Engineer: The target is the sulfur relay protein TusD/DsrE from Marinomonas.

Target sequence: MNYSLFITGSPTASRACHTALDFAEALLSDGAHQIHGVFFYEEAVAIANALAMPPRDECNIRNEWVAFAKQHSVPLYICIAAALRRGELNEAEAKRHEVANHNLAEGFLLEGLGSLISLTSESDRMMRFK

Starting minibinder: SSEEEIREKLKKALKNLIEQVGDKEELKELLEQFEDSELLKIFFHQLGKKGKFKDGKWIIPKENREDVKSFLRNVLESEKQNKKRSEILKNQ

A model of the two together, with the target as the first chain:
């Protein structure tokens, strides 16, 4: 069955990003299912902030998501409007807004809400985490 | 049949889990709408990282109970929304 994940909970104020990853790993463990994509919205866009540094003795949920996505060829989408509003830019957006720095981690893609609509229509199920 | 037995065992385990984590009235209503045994299997597979299922009962450490409740709520609400979406598509 083809799934997509929709995550809105903050990686630091909720467990949404952690429980979504736990679900994604279980979902793919038996080979019977697929994940078409993962869309981070609202406070969850903070997952892609390359400047967010957890203490050394804690897992880095960003790195775990990037590793999962690379292993399973699952795209990780970050809502561009929510990201920009919260000070997260890739190189292209930094250039377009004429700012010197960018902080979107490698492995994440800035996308509009149209991509969420496409994921919803192209998947059998959408699993929501907040 | 074997599939019906598996579904009933999973529903009993889910009911027991709801009794362990509090807010059982809200989660119990969501459980009554839940029909997908495959999604329950996936859910319980990952829940084993947060607790143990022994002798027909969940044992969820106190420090993990809010995380388990949130996880359970997310899965059940997602299933509810997926059923609504499926019903809308059938009527088009």
């Amino acid at each position: 069955m083809n799934y997509s994940l929709f995550i809105t909970g903050s990686p630091t104020a909720s467990r949404a990003c952690h429980t979504a990853l736990d679900f994604a790993e279980a979902l793919l463990s038996d080979g019977a299912h697929q994940i078409h994509g993962v869309f981070f919205y609202e406070e969850a866009v903070a997952i892609a902030n390359a400047l967010a540094m957890p203490p050394r003795d804690e897992c880095n949920i960003r790195n775990e998501w990037v590793a999962f996505a690379k292993q399973h060829s699952v795209p990780l989408y970050i809502c561009i409007a929510a990201a920009l509003r919260r000070g997260e830019l890739n190189e292209a957006e930094a250039k377009r807004h004429e700012v010197a720095n960018h902080n979107l981690a490698e492995g994440f893609l800035l996308e509009g809400l149209g991509s969420l609509i496409s994921l919803t229509s192209e998947s059998d199920r959408m699993m929501r985490f907040k | 049949s074997s599939e019906e037995e598996i579904r009933e065992k999973l529903k009993k385990a889910l009911k027991n889990l709801i009794e362990q984590v509090g807010d059982k009235e809200e989660l119990k209503e969501l459980l009554e709408q839940f029909e997908d045994s495959e999604l329950l299997k996936i859910f319980f597979h990952q829940l084993g990282k947060k607790g143990k299922f022994k002798d027909g009962k969940w044992i969820i450490p106190k420090e993990n109970r809010e995380d388990v409740k949130s996880f359970l709520r997310n899965v059940l609400e997602s299933e509810k929304q997926n059923k609504k979406r499926s019903e809308i598509l059938k009527n088009q």

All structures and binding outcomes here are computed predictions, not measurements.

What happens with binder edits Asp36 to Asn and Asn82 to Phe?

Analyst: The variant ranks far lower, and the model cannot place it reliably. Originally, loop residue Asp36 forms a salt bridge with target Arg125, while Asn82 on helix 4 hydrogen-bonds to the backbone of target Met126. Asn lacks the charge and Phe the polar group, so either could be responsible. The starting design remains the reference.

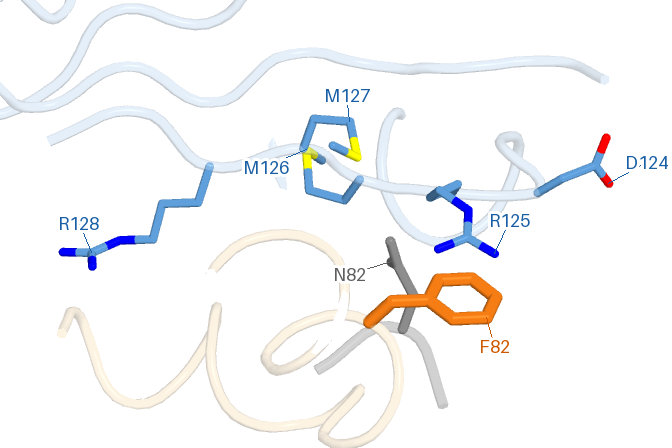
Asn82 to Phe beside target Arg125 and Met126, with the old side chain gray, the new one orange and target residues blue. Only one of the repeated predictions is pictured each time, with dashes for its possible hydrogen bonds; the description keeps to bonds found in a majority of the models.

Engineer: And Asn82 to Ser alone?

Analyst: That also ranks far lower, with no dependable binding position. Ser is polar but shorter, so Asn's amide probably supplies both the reach and the hydrogen bond that this target strand needs.

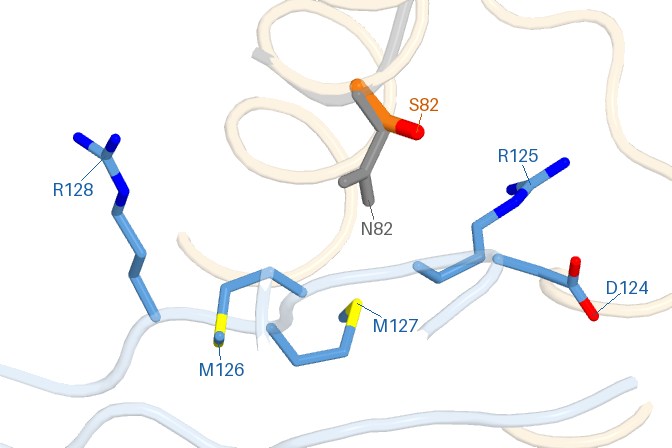
Asn82 to Ser near target Arg125, Met126 and Met127.

Engineer: What about Gln46 to Tyr, on helix 3?

Analyst: Predicted affinity increases greatly, making this the reference. Gln lies against target Asp22 and Ala26, whereas Tyr keeps only Asp22. Elsewhere, binder Val75 gains contact with target Met127, and binder Phe71 leaves target Phe129. The broad ring may seat the helices better, though the contacts don't explain so large a gain.

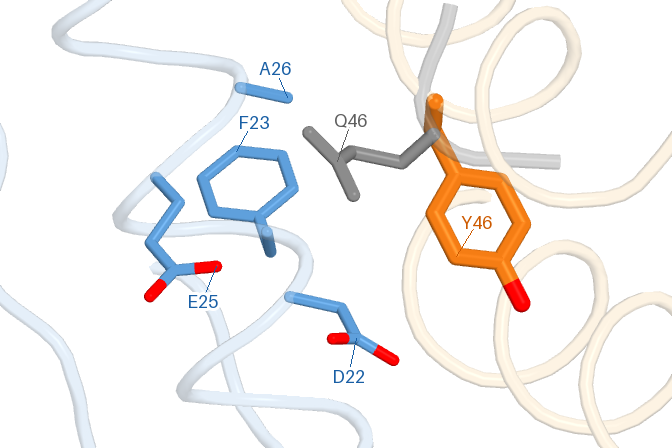
Gln46 to Tyr beside target Asp22 and Ala26.

Engineer: How do Glu4 to Lys and Asp67 to Ala fare together?

Analyst: The variant ranks higher, and both edits carry forward. Position 4, on helix 1, has no lasting target contact with either residue. On helix 4, Asp67's salt bridge with target Arg15 gives way to a glancing touch from Ala, and binder Ser70 settles against target Arg15 and Thr19. A smaller side chain may allow a closer fit, but the credit cannot be divided between the edits.

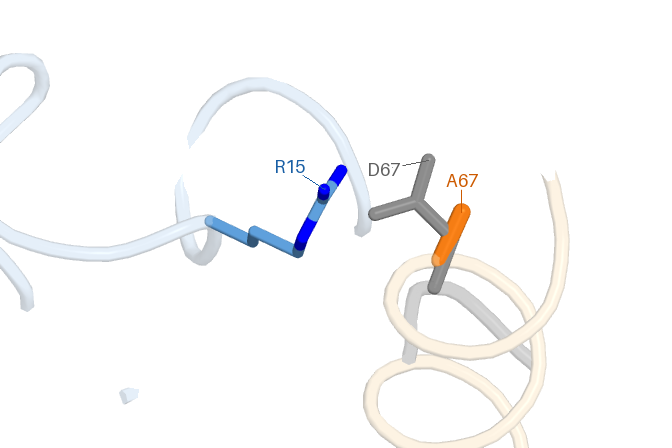
Asp67 to Ala next to target Arg15.

Engineer: What does Asn74 to Gln do?

Analyst: Predicted affinity decreases, so we keep Asn. Both residues lie against target Phe129 and hydrogen-bond to the backbone of target Lys130. The longer Gln also reaches target Thr19, while binder Ser70 loses its packing there. It may simply trade one contact for a less useful one.

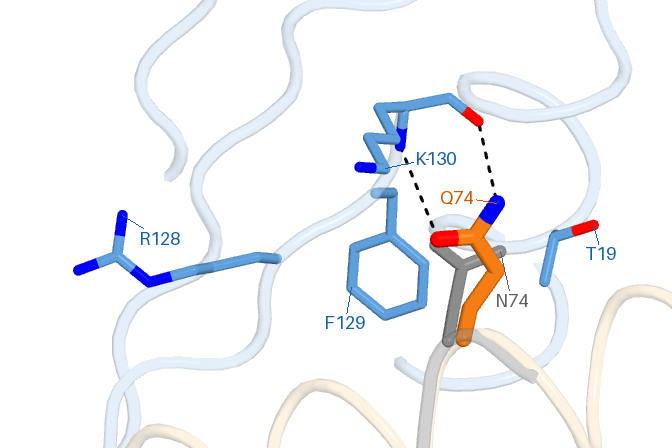
Asn74 to Gln among target Thr19, Phe129 and Lys130.

Engineer: Suppose we combine Phe71 to Leu with Asn74 to Trp.

Analyst: The ranking is about level, and the reference stays. Leu retains Phe71's contacts with target Thr19 and Phe23 but loses Asp22. Trp spreads across target Thr19, Phe23, Met127 and Phe129, and its hydrogen bond goes to the backbone of target Arg128 instead of Lys130. The larger residue may compensate for the smaller one on this shared, mostly hydrophobic surface.

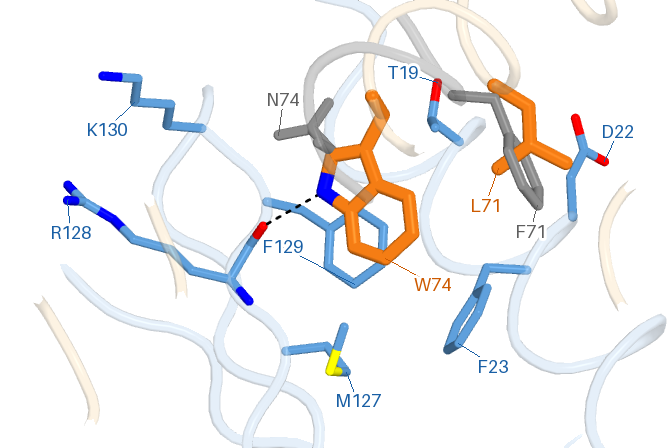
Phe71 to Leu and Asn74 to Trp against target Thr19, Phe23, Met127 and Phe129.

Engineer: How about Val68 to Ala, also on helix 4?

Analyst: By the model, it is less likely to bind. Neither residue holds a contact with the target, so the interface offers little explanation. Val may support the binder's own packing, and it stays.

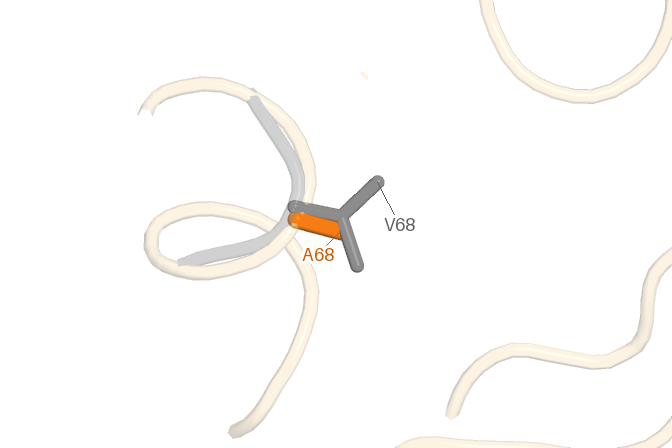
Val68 to Ala, with no target residue near enough to be drawn.

Engineer: What comes of Val75 to Ile with Ser78 to Ile?

Analyst: Predicted affinity decreases sharply. Val75 nestles against target Phe23 and Met127, but Ile there loses both. Ile78 still touches target Met127, yet cannot make Ser's hydrogen bond to the backbone of target Arg128. Binder Asn74 and Asn82 lose their backbone bonds too. The added bulk probably pushes helix 4 off the strand, though either edit could be responsible.

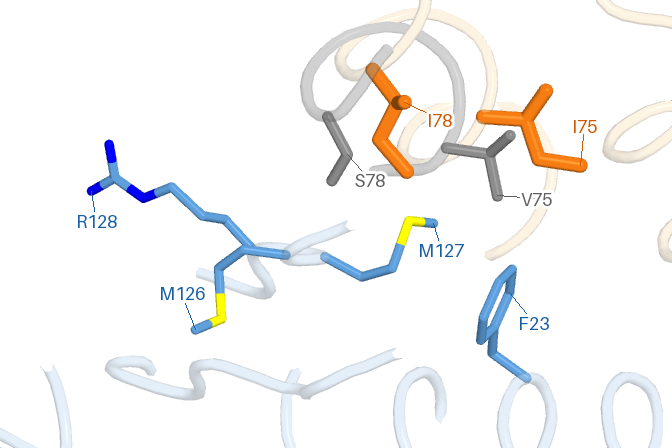
Val75 to Ile and Ser78 to Ile near target Phe23, Met127 and Arg128.

Engineer: What is the result for Ala67 to Glu?

Analyst: It ranks far below the reference. Where Ala only grazes target Arg15, Glu forms a salt bridge, but it also brings negative charge close to target Asp22. Binder Ser70 loses its hold on target Arg15 and Thr19. Repulsion and crowding plausibly outweigh the bridge, consistent with the earlier gain when Asp67 was replaced.

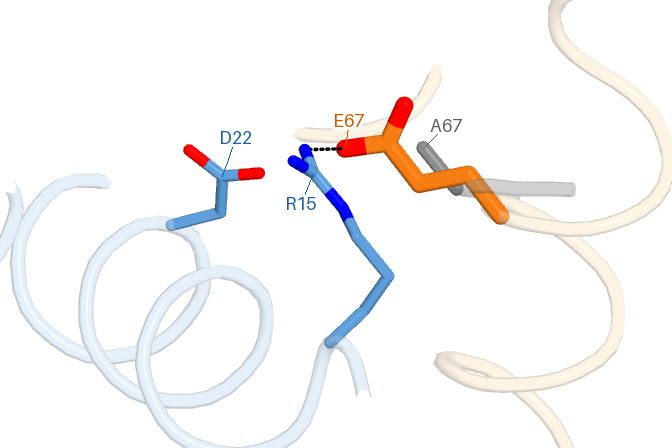
Ala67 to Glu with target Arg15 and Asp22.

Engineer: On helix 3, what about Leu39 to Phe and Ile42 to Phe?

Analyst: The model makes that variant much less likely to bind. Phe39 keeps Leu's contacts with target Tyr3, Phe23 and Met127 and adds Arg125. Phe42 keeps target Leu27 but loses Ile's contacts with Phe23 and Ala26, and binder His45 comes away from target Ser29. Together, the rings seem too bulky for a patch that aliphatic side chains already fill.

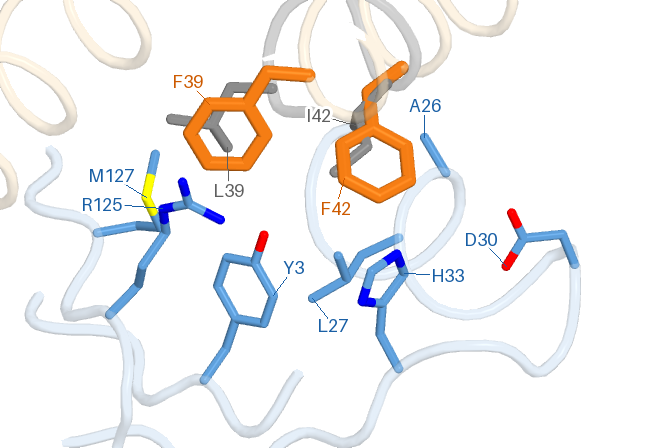
Leu39 to Phe and Ile42 to Phe near target Tyr3, Ala26, Leu27 and Met127.

Engineer: And Glu38 to Ile with Lys50 to Glu, on the same helix?

Analyst: That ranks far lower, and the predicted complex becomes uncertain. In the reference, Glu38 only brushes target His33 and Arg125, and Lys50 has no persistent partner. Ile removes a charge near target Arg125, while Glu50 could repel target Asp22, which Lys50 pairs with in some variants. Both explanations are tentative without a reliable structure.

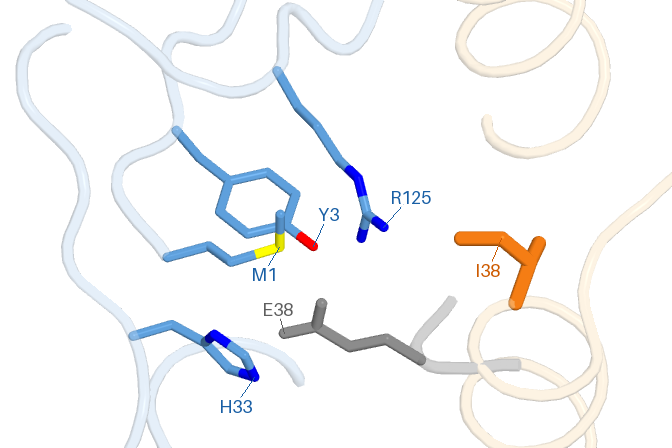
Glu38 to Ile, overlaid on the reference's pose, near target Tyr3, His33 and Arg125.

Engineer: How does Phe71 to Trp compare?

Analyst: Predicted affinity goes down. Trp keeps target Thr19 and Phe23 but loses Asp22, and binder Ile42 loses contact with target Phe23. The larger ring may disturb how the two binder helices share that hydrophobic residue.

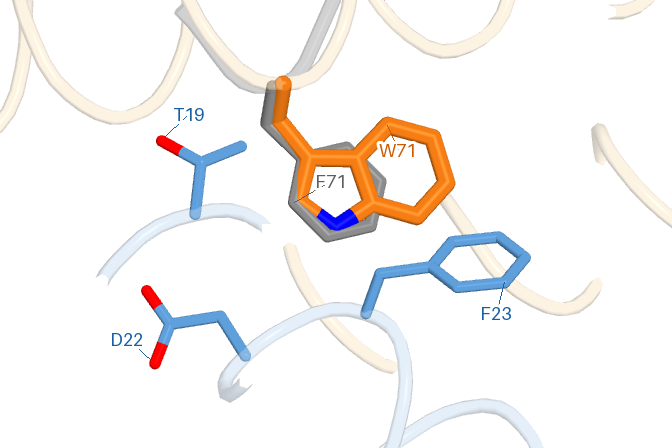
Phe71 to Trp facing target Thr19, Asp22 and Phe23.

Engineer: What does the model make of His45 to Arg?

Analyst: Predicted affinity is essentially unchanged, so His stays. His touches target Ala26 and hydrogen-bonds to target Ser29. Arg does both, adding a bond to the Ala26 backbone and a salt bridge with target Asp30. The cost of stripping water from these groups and fixing a flexible chain may cancel the benefit.

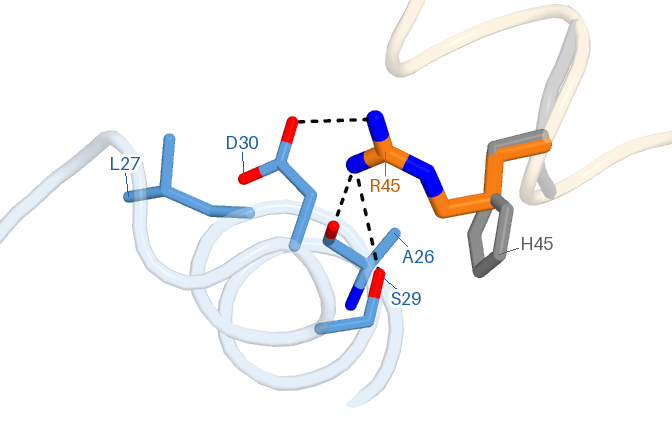
His45 to Arg beside target Ala26, Ser29 and Asp30.

Engineer: And Glu66 to Arg, on helix 4?

Analyst: It ranks about the same and is not adopted. Both side chains rest against target Arg15 without a salt bridge. Since reversing the charge matters so little, the contact probably depends on their hydrocarbon portions.

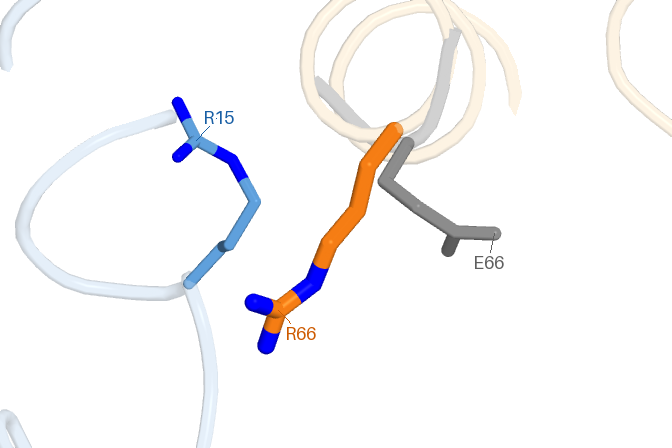
Glu66 to Arg alongside target Arg15.

Engineer: Further along that helix, what about Gln81 to Phe?

Analyst: The variant is about as likely to bind as the reference, by the model, and Gln remains. Gln lies against target Arg128, while Phe also reaches target Met126. That extra hydrophobic contact brings no evident benefit, suggesting a tolerant position.

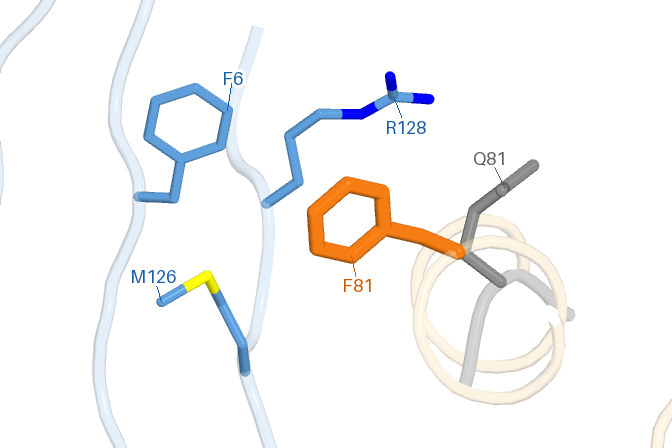
Gln81 to Phe near target Met126 and Arg128.

Engineer: What happens with Tyr46 to Arg?

Analyst: It ranks lower. Tyr simply rests on target Asp22, whereas Arg forms salt bridges with target Asp22 and Glu25 and touches Ala26. However, binder Leu39 loses target Met127, and binder His45 loses its contact with target Ala26 and its hydrogen bond to Ser29. The charge pairing seems to come at the expense of helix 3's fit.

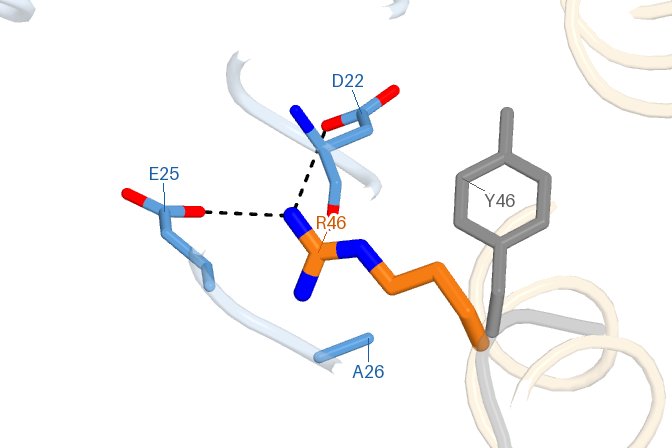
Tyr46 to Arg with target Asp22, Glu25 and Ala26.

Engineer: And Phe71 to Met?

Analyst: Predicted affinity increases, and this becomes the reference. Met contacts target Thr19, Asp22 and Phe23 just as Phe does, while binder Ser70 loses some packing against Thr19. The contacts alone don't explain the gain. A flexible, unbranched chain may fit better than a ring while keeping the reach to target Asp22 that Leu and Trp lack.

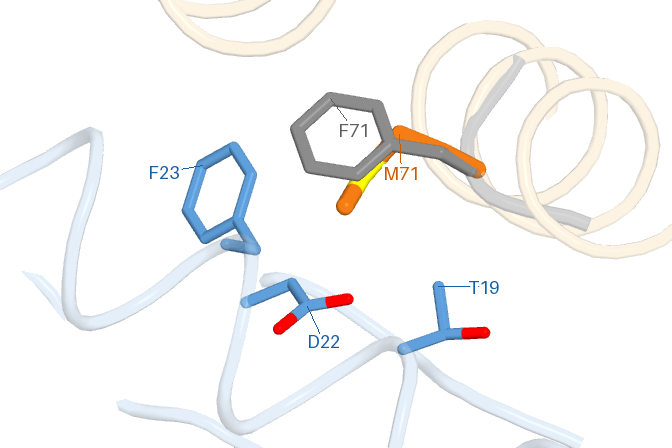
Phe71 to Met against target Thr19, Asp22 and Phe23.

Engineer: Which design is best overall?

Analyst: That last variant, which ranks far above the start and has a confidently predicted interface. It carries Glu4 to Lys, Gln46 to Tyr, Asp67 to Ala and Phe71 to Met.

Final sequence: SSEKEIREKLKKALKNLIEQVGDKEELKELLEQFEDSELLKIFFHYLGKKGKFKDGKWIIPKENREAVKSMLRNVLESEKQNKKRSEILKNQ

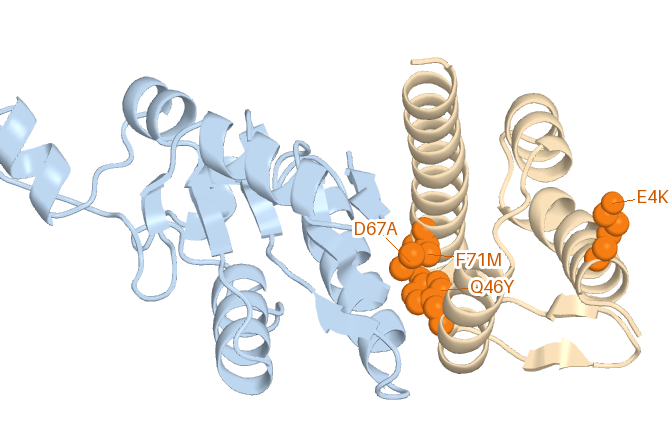
The whole final complex, with the target pale blue, the binder pale orange and side chains that differ from the start as orange spheres.

Engineer: So what does this target want from a binder?

Analyst: The predictions favor moderately sized hydrophobic side chains around target Phe23 and Met127, supplied by binder Leu39, Ile42, Met71 and Val75. They also favor Tyr46 against target Asp22, and a small, neutral residue at binder position 67, beside Ser70's contacts with target Arg15 and Thr19.

Along the target's final strand and tail, they favor compact polar residues that bond to the backbone: binder Asn74 to target Lys130, Ser78 to target Arg128, and Asn82 to target Met126. Binder Asp36, Glu38, Lys50 and Val68 are best retained, although only Val68 is changed in isolation. Binder positions 45, 66 and 81 appear more forgiving.

The predictions argue against shortening Asn82, placing Trp at 71, or enlarging the binder pairs 39 and 42 or 75 and 78. They also disfavor acidic residues at 67, near target Asp22, and salt bridges that come at the cost of the surrounding packing.